A phenylalanine on a helix of the target, a protein-disulfide reductase from Adineta steineri, lay where two loops of the starting nanobody converged. All structures and binding outcomes described here were computed, and none was tested by experiment.

Target sequence: MAGVAKLFDGHILNKSDEKIDLDDEEYEETIIGLYFTASWCGPCQEFTPKLAKFYEQYSEEKNFEIIYIGSDDDEESFDEYYEKMPWLRLDFQQRKKVEELKKKFDIDGSPTLL

Starting nanobody: EVQLQASGGGLVQAGGSLRLSCAASGRGLLLLPMAWFRQAPGKEREFVTAINLIDGSTSYTDSVKGRFTISRDNAKNTVYLEMNSLKPEDTAVYYCATSTTLTPGRIGYEESYKYWGQGTQVTVSS

This is the structural model for those sequences.
């Protein structure tokens, strides 16, 4: 898990808007999935509830966590879409970080789960 | 490192059936798409079928549709390929493939798969 926390510079939030430290011992053996998506993406709207069901069923058994990395242009759309997700998110304000991550992982389509 | 073990191949008469298995192992294993590709002698490797391990949706190349069925056991990180009504044209080395990355619309593309098994030979005699 070393290095995953540095990708986000401490800007990961949970559903309660609390900052999450991915270097925490709790996450030491956790698989971190990066979910690149957006509210305006039709295929994403269909996939997200299925991913949520999979997460609820297997996240503890397979010891993984998901981080929502959203490409919405406005915070209202970003927040409304996140209401459908049970996992963590990259802070909406990190717009440059989203583009950096897309470039780093060669993301050319949505939805994408890493 | 993810390791894939494909098995279940063999020799069968035309019209017969085979079941292939692909078992995945490795540390920190969360595999998202799994697929079967095949390569006949002197030909390019081609897509056969894939399954999205998140939602169970499947995709098949036209030549096997209705004859082959892909299924999964997420608890065992294993997928199966039931091959029915086999034809001599199905003769090939069958490779399973997977990735820790999922883009659902690209599940049928070879470049979507990072980890590949050694393959298992399927021979269909006329």
């Amino acid at each position: 898990m070393a290095g995953v926390a540095k990708l986000f510079d401490g800007h990961i939030l949970n559903k309660s808007d609390e900052k999450i430290d991915l270097d925490d011992e709790e996450y030491e053996e956790t698989i971190i999935g990066l979910y690149f998506t957006a509210s305006w993406c039709g295929p994403c709207q269909e996939f997200t509830p299925k991913l949520a069901k999979f997460y609820e069923q297997y996240s503890e058994e397979k010891n993984f966590e998901i981080i929502y990395i959203g490409s919405d242009d406005d915070e209202e759309s970003f927040d409304e879409y996140y209401e459908k997700m049970p996992w963590l998110r990259l802070d909406f304000q990190q717009r440059k970080k989203v583009e950096e991550l897309k470039k780093k992982f060669d993301i050319d389509g949505s939805p994408t789960l890493l | 490192e993810v390791q894939l073990q494909a098995s279940g191949g063999g020799l069968v008469q035309a019209g017969g059936s085979l079941r292939l298995s692909c078992a995945a192992s490795g540390r920190g294993l969360l595999l998202l798409p799994m697929a079967w590709f095949r390569q006949a002698p002197g030909k390019e490797r081609e897509f056969v079928t894939a399954i999205n391990l998140i939602d169970g949706s499947t995709s098949y190349t036209d030549s096997v549709k209705g004859r082959f069925t892909i299924s999964r056991d997420n608890a065992k990180n294993t997928v199966y390929l039931e091959m029915n009504s086999l034809k001599p044209e199905d003769t090939a080395v069958y490779y399973c493939a997977t990735s820790t990355t999922l883009t659902p619309g690209r599940i049928g593309y070879e470049e979507s798969y990072k980890y590949w098994g050694q393959g298992t030979q399927v021979t269909v005699s006329s």

Residues are numbered sequentially along each chain, not by an antibody scheme. The phenylalanine, target Phe47, contacted binder Ile54 in CDR2 and Leu102 and Pro104 in CDR3. Binder Leu102 also formed a main-chain hydrogen bond with Leu113 in the target's terminal strand. CDR1 reached target Glu29, Ile31, Phe54, Phe64 and Leu113, while binder framework residues Asn74 and Asn77 hydrogen-bonded to target Lys62.

## Variant 1: R27K

Given R27K, the model expected essentially unaltered binding. Binder Arg27 in CDR1 had formed a salt bridge with target Glu29, whereas lysine kept the charge but found no stable partner. The bridge therefore seemed to contribute little. The starting design remained the running best.

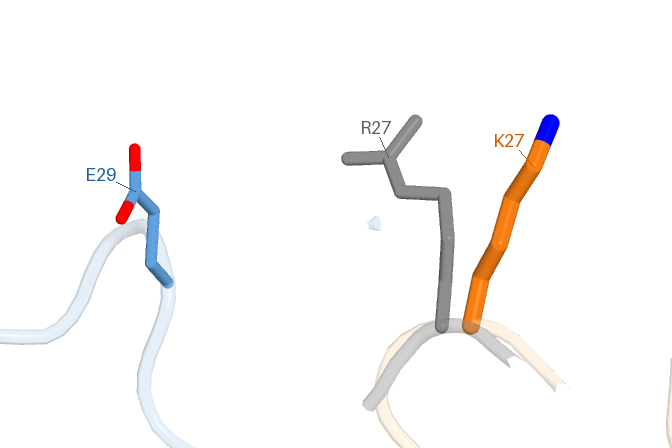
R27K beside target Glu29, with the old side chain in gray, the new one in orange and the target in blue. These views use one predicted model apiece and draw its polar contacts as dashes; the discussion ignores those that don't recur across predictions.

## Variant 2: N52S/I54L

When assessed against the target, N52S/I54L was predicted to bind less strongly than the running best. In the binder's CDR2, Asn52 had only grazed target Phe47, while Ile54 had rested against target Phe47, Leu51 and Phe54. The variant could not be placed reliably and was dropped. Leucine's different branching may have suited this helical patch poorly, although the two replacements were not separated.

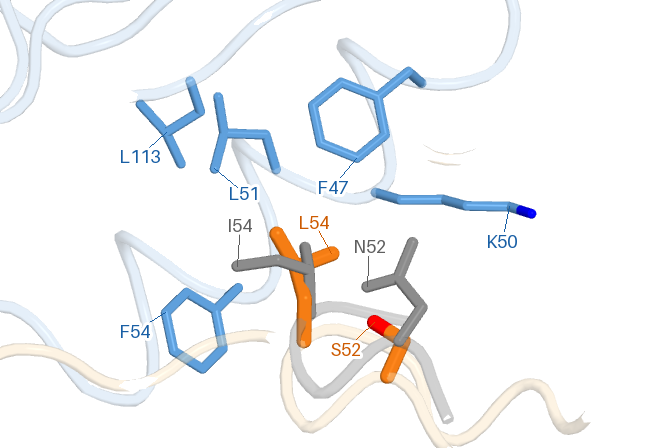
N52S/I54L near target Phe47, Leu51 and Phe54.

## Variant 3: L102Y/T103S

Between L102Y/T103S and the running best, the predicted advantage went to the running best. Binder Leu102 had contacted target Phe47, and binder Thr103 had hydrogen-bonded to target Thr112. No dependable complex emerged for the variant. Tyrosine may have been too bulky, or serine may have loosened CDR3.

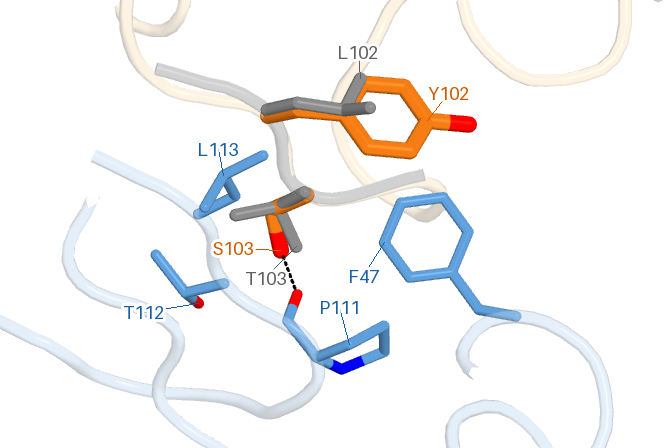
L102Y/T103S with target Phe47, Pro111, Thr112 and Leu113.

## Variant 4: T101V/P104L

The T101V/P104L variant was predicted to bind about as strongly as the running best. In CDR3, Val101 preserved the contact with target Leu114, and Leu104 still met target Phe47 and Pro111 while adding a main-chain hydrogen bond to the latter. Unlike proline, leucine has a backbone NH to donate. Binder Thr103 also gained contact with target Gly109, but the framework hydrogen bonds to target Lys62 disappeared, perhaps offsetting these gains. Neither replacement was kept.

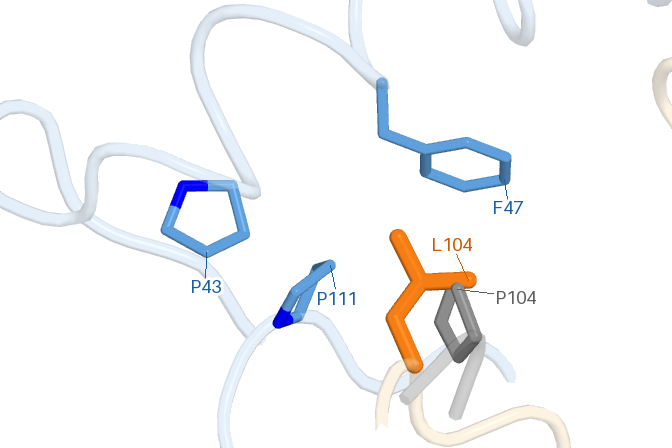
P104L with target Pro43, Phe47 and Pro111.

## Variant 5: I54W/D55E

Applied to this binder, I54W/D55E yielded looser predicted binding and was discarded. Binder Ile54 had occupied the hydrophobic helical patch, with neighbouring Asp55 salt-bridged to target Lys50. The variant's position was uncertain. Because glutamate preserved the charge, crowding by tryptophan was a plausible cause, though the longer acid could also have contributed.

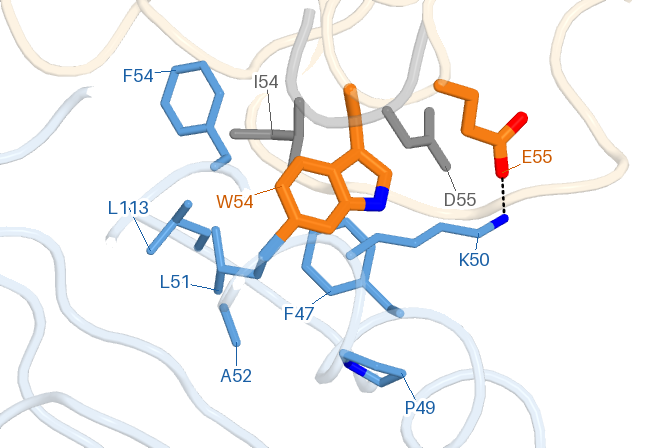
I54W/D55E near target Phe47, Lys50, Leu51 and Phe54.

## Variant 6: I54M

With I54M alone, the model expected diminished binding, and the running best stood. No trustworthy arrangement replaced the isoleucine's contacts with target Phe47, Leu51 and Phe54. Methionine is also hydrophobic but is longer and more flexible, which suggested that this patch rewarded isoleucine's compact, branched shape.

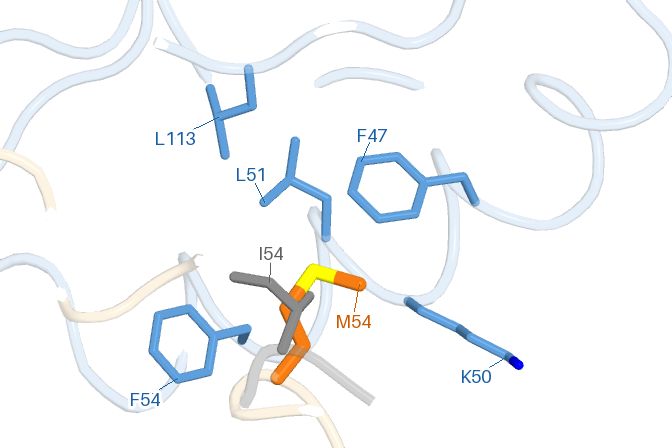
I54M with target Phe47, Leu51 and Phe54.

## Variant 7: L29A/L32Y

On assessment, L29A/L32Y was predicted to bind more strongly than the running best. In CDR1, Leu29 had brushed target Ile31, and alanine made no lasting contact. Binder Tyr32 retained leucine's contact with target Leu113, extended to Leu114 and hydrogen-bonded to that residue's backbone. A ring bearing a hydroxyl suits a strand that offers both nonpolar side chains and polar main-chain groups, although tyrosine was not tested alone.

Elsewhere, binder Leu31 gained target Phe54 and Phe64, and binder Leu30 exchanged target Phe64 for Lys62. The binder's Asp55 salt bridge and Thr103 hydrogen bond were lost. Both replacements were carried forward.

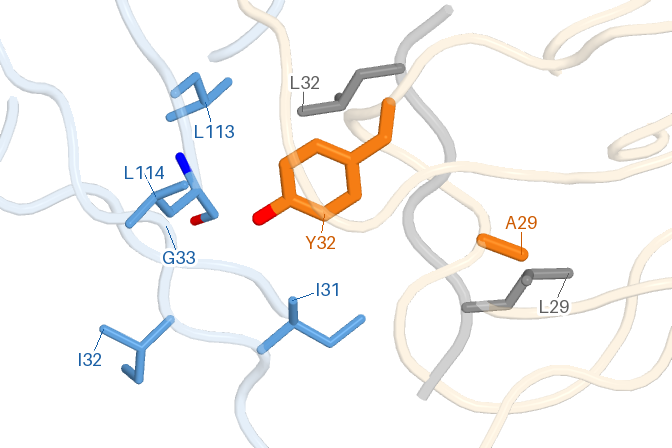
L29A/L32Y with target Ile31, Leu113 and Leu114.

## Variant 8: L30R/D55N

In the comparison of L30R/D55N with the running best, the latter held a large predicted advantage. Binder Leu30 and Asp55 had lain against target Lys62 and Lys50, respectively, and the variant gave no convincing binding mode. Adding a positive charge near one lysine while removing a negative charge near the other may have been unfavorable.

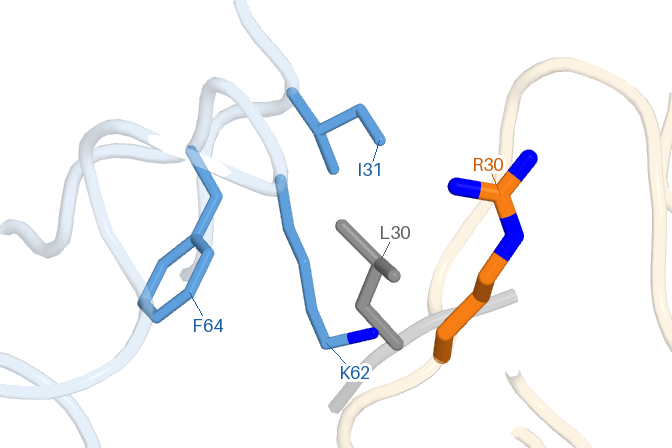
L30R near target Ile31, Lys62 and Phe64.

## Variant 9: L102I

The L102I variant was expected to bind less strongly and was set aside. Binder Leu102 had linked target Phe47, through its side chain, to target Leu113, through its backbone. With isoleucine, the model could not settle on a complex. Branching closer to the main chain may have made this dual role harder to fill.

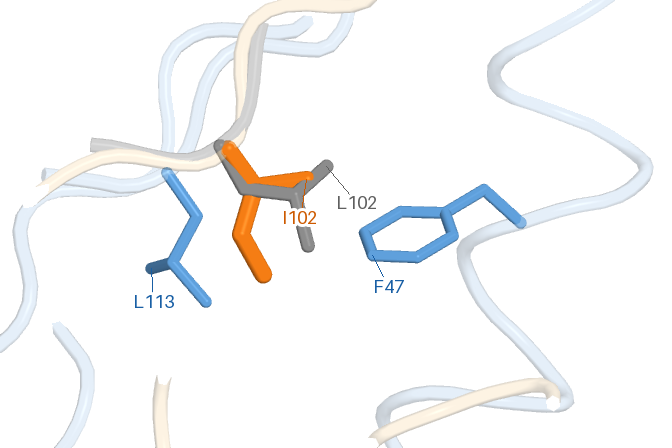
L102I with target Phe47 and Leu113.

## Variant 10: L30Q/D55R

Introducing L30Q/D55R yielded a far looser binder in the prediction, so neither replacement was retained. The former contacts with target Lys62 and Lys50 could not be followed, because the variant lacked a reliable placement. Glutamine would bring a polar group near target Ile31 and Phe64, and arginine could repel target Lys50; either might explain the decline.

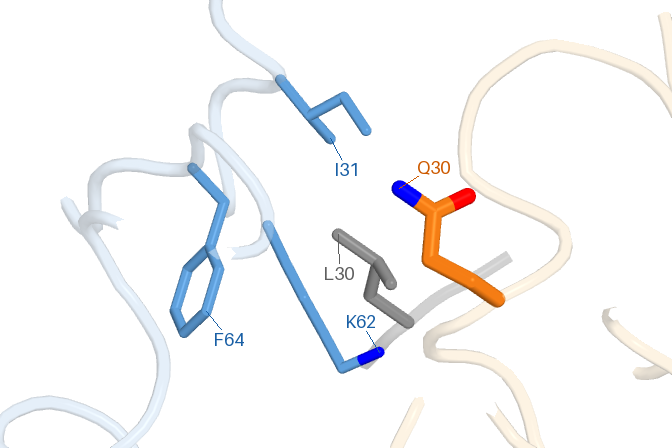
L30Q near target Ile31, Lys62 and Phe64.

## Variant 11: P33V

Given P33V, the model expected greatly improved binding, and this variant became the running best. Neither proline nor valine at this CDR1 position touched the target consistently. Binder Leu30, however, returned from target Lys62 to Phe64, binder Leu31 released target Phe54 and Phe64, and binder Thr103 settled against target Thr112. Removing proline's backbone constraint may have let the loop seat better, but the contacts alone did not explain so large a gain.

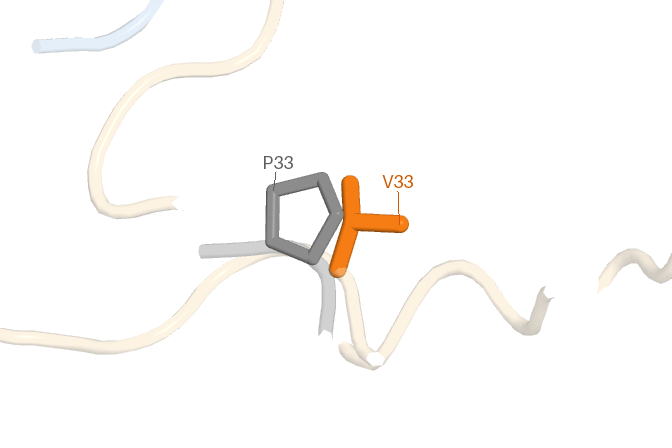
P33V, with no target residue close enough to be drawn.

## Variant 12: I54Q

When I54Q was assessed, its computed binding was far weaker than that of the running best, and isoleucine stayed. The contacts with target Phe47, Leu51 and Phe54 gave way to an ill-defined complex. Burying an amide among these nonpolar side chains would probably cost its hydrogen bonds to water, besides sacrificing isoleucine's shape.

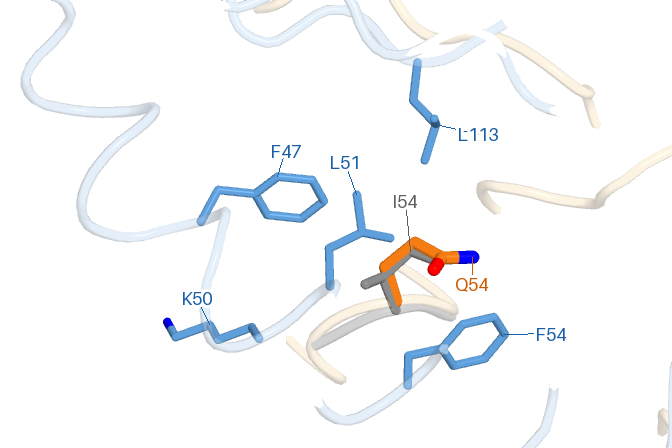
I54Q laid onto the earlier design's pose, with target Phe47, Leu51 and Phe54.

## Variant 13: L30I/R106S

Between L30I/R106S and the running best, the predicted advantage went to the variant, which was carried forward. Binder Ile30 kept leucine's contact with target Phe64 and added target Ile31, while binder Leu102 gained packing against target Leu113. Position 106 in CDR3 had no persistent target partner before or after. Fuller coverage of the hydrophobic strand residues was a reasonable explanation, but an indirect effect of Ser106 could not be excluded.

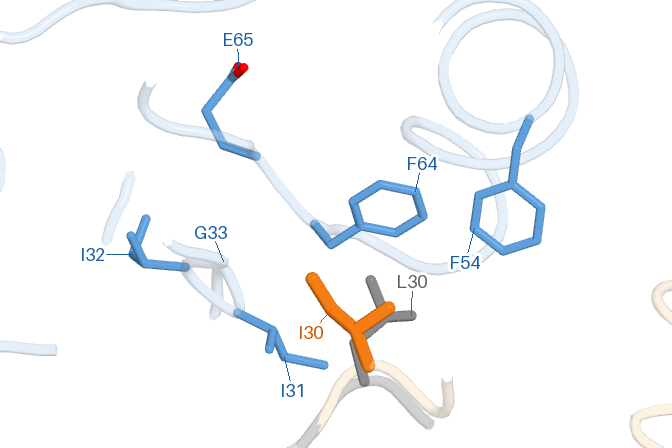
L30I with target Ile31, Phe54 and Phe64.

## Variant 14: L102I/G108R

The L102I/G108R variant was predicted to bind much less strongly and was not adopted. Binder Ile102 still touched target Phe47 and kept its main-chain bond to target Leu113, but lost its packing against the latter. Position 108 in CDR3 made no stable contact as either residue. Binder Tyr32 lost its hydrogen bond to target Leu114, and binder Thr103 left target Thr112. A restored salt bridge from binder Asp55 to target Lys50 evidently did not compensate.

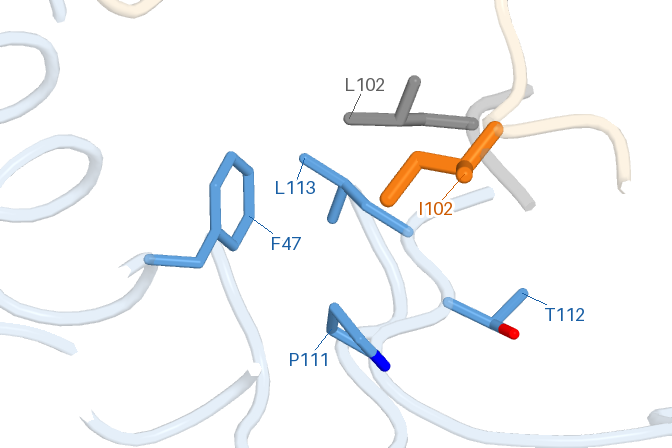
L102I with target Phe47, Pro111, Thr112 and Leu113.

## Variant 15: L102I

Applied alone to the updated running best, L102I yielded far looser modelled binding and was again rejected. Arg108 was thus unnecessary for a large decline. Isoleucine preserved leucine's contacts with target Phe47 and Leu113, including the main-chain bond, yet the hydrogen bond from binder Tyr32 to target Leu114 vanished once more. The altered branching may have subtly shifted the fit along the terminal strand.

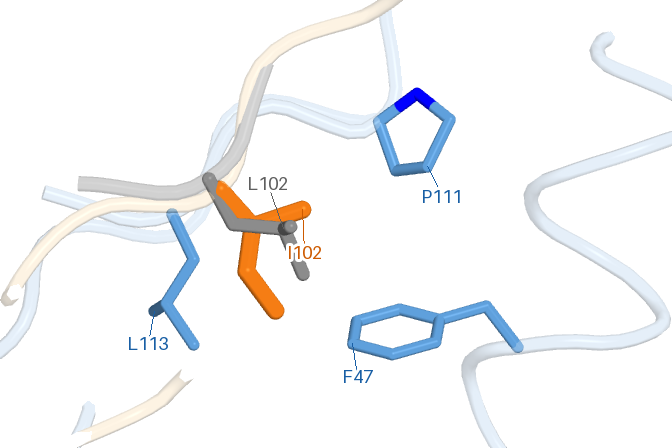
L102I with target Phe47, Pro111 and Leu113.

## Variant 16: Y32S/D55Q

For Y32S/D55Q, the model expected sharply diminished binding, leaving the running best unchanged. Binder Tyr32 had engaged target Leu113 and Leu114, and binder Asp55 had lain against target Lys50; the variant had no credible placement. Serine was probably too short to substitute for the ring and its hydroxyl, although losing the charge at position 55 may also have mattered.

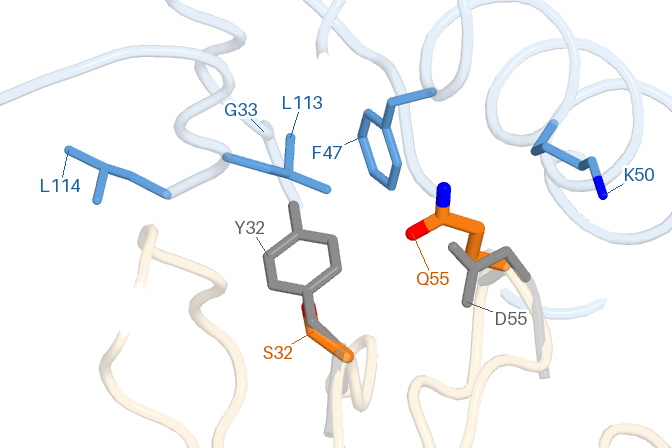
Y32S/D55Q with target Lys50, Leu113 and Leu114.

## Final design and target preferences

The best design overall was variant 13, which carried L29A/L30I/L32Y/P33V/R106S. It was predicted to bind far better than the starting nanobody, and its interface was modelled with confidence.

Final sequence: EVQLQASGGGLVQAGGSLRLSCAASGRGAILYVMAWFRQAPGKEREFVTAINLIDGSTSYTDSVKGRFTISRDNAKNTVYLEMNSLKPEDTAVYYCATSTTLTPGSIGYEESYKYWGQGTQVTVSS

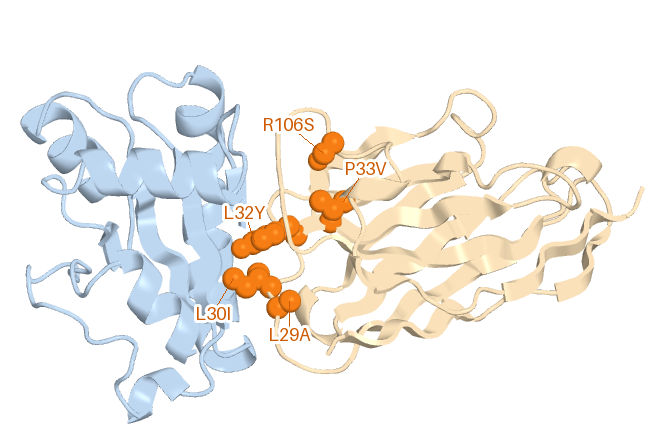
The final complex, with the target in pale blue, the binder in pale orange and side chains that differ from the start as orange spheres.

The predictions favored closely fitted hydrophobic side chains on three parts of the target. The helical patch of Phe47, Leu51 and Phe54 preferred isoleucine at binder position 54. The strand residues Ile31 and Phe64 were served by an aliphatic residue at binder position 30, isoleucine in the best design. The terminal strand, at Leu113 and Leu114, favored binder Leu102 and Tyr32, which combined packing with hydrogen bonds to the target backbone. Next to Tyr32, valine was strongly preferred to proline at binder position 33, despite making no steady contact.

Binder Thr101, Thr103 and Pro104 extended the interface along the target's terminal segment, and framework Asn74 and Asn77 engaged target Lys62. Salt bridges appeared secondary, although Asp55 was never replaced alone and every variant lacking it fared worse. The predictions argued against methionine or glutamine at binder position 54 and isoleucine at 102. Less directly, paired replacements argued against leucine or tryptophan at 54, tyrosine at 102, serine at 32, and polar or positive side chains at 30.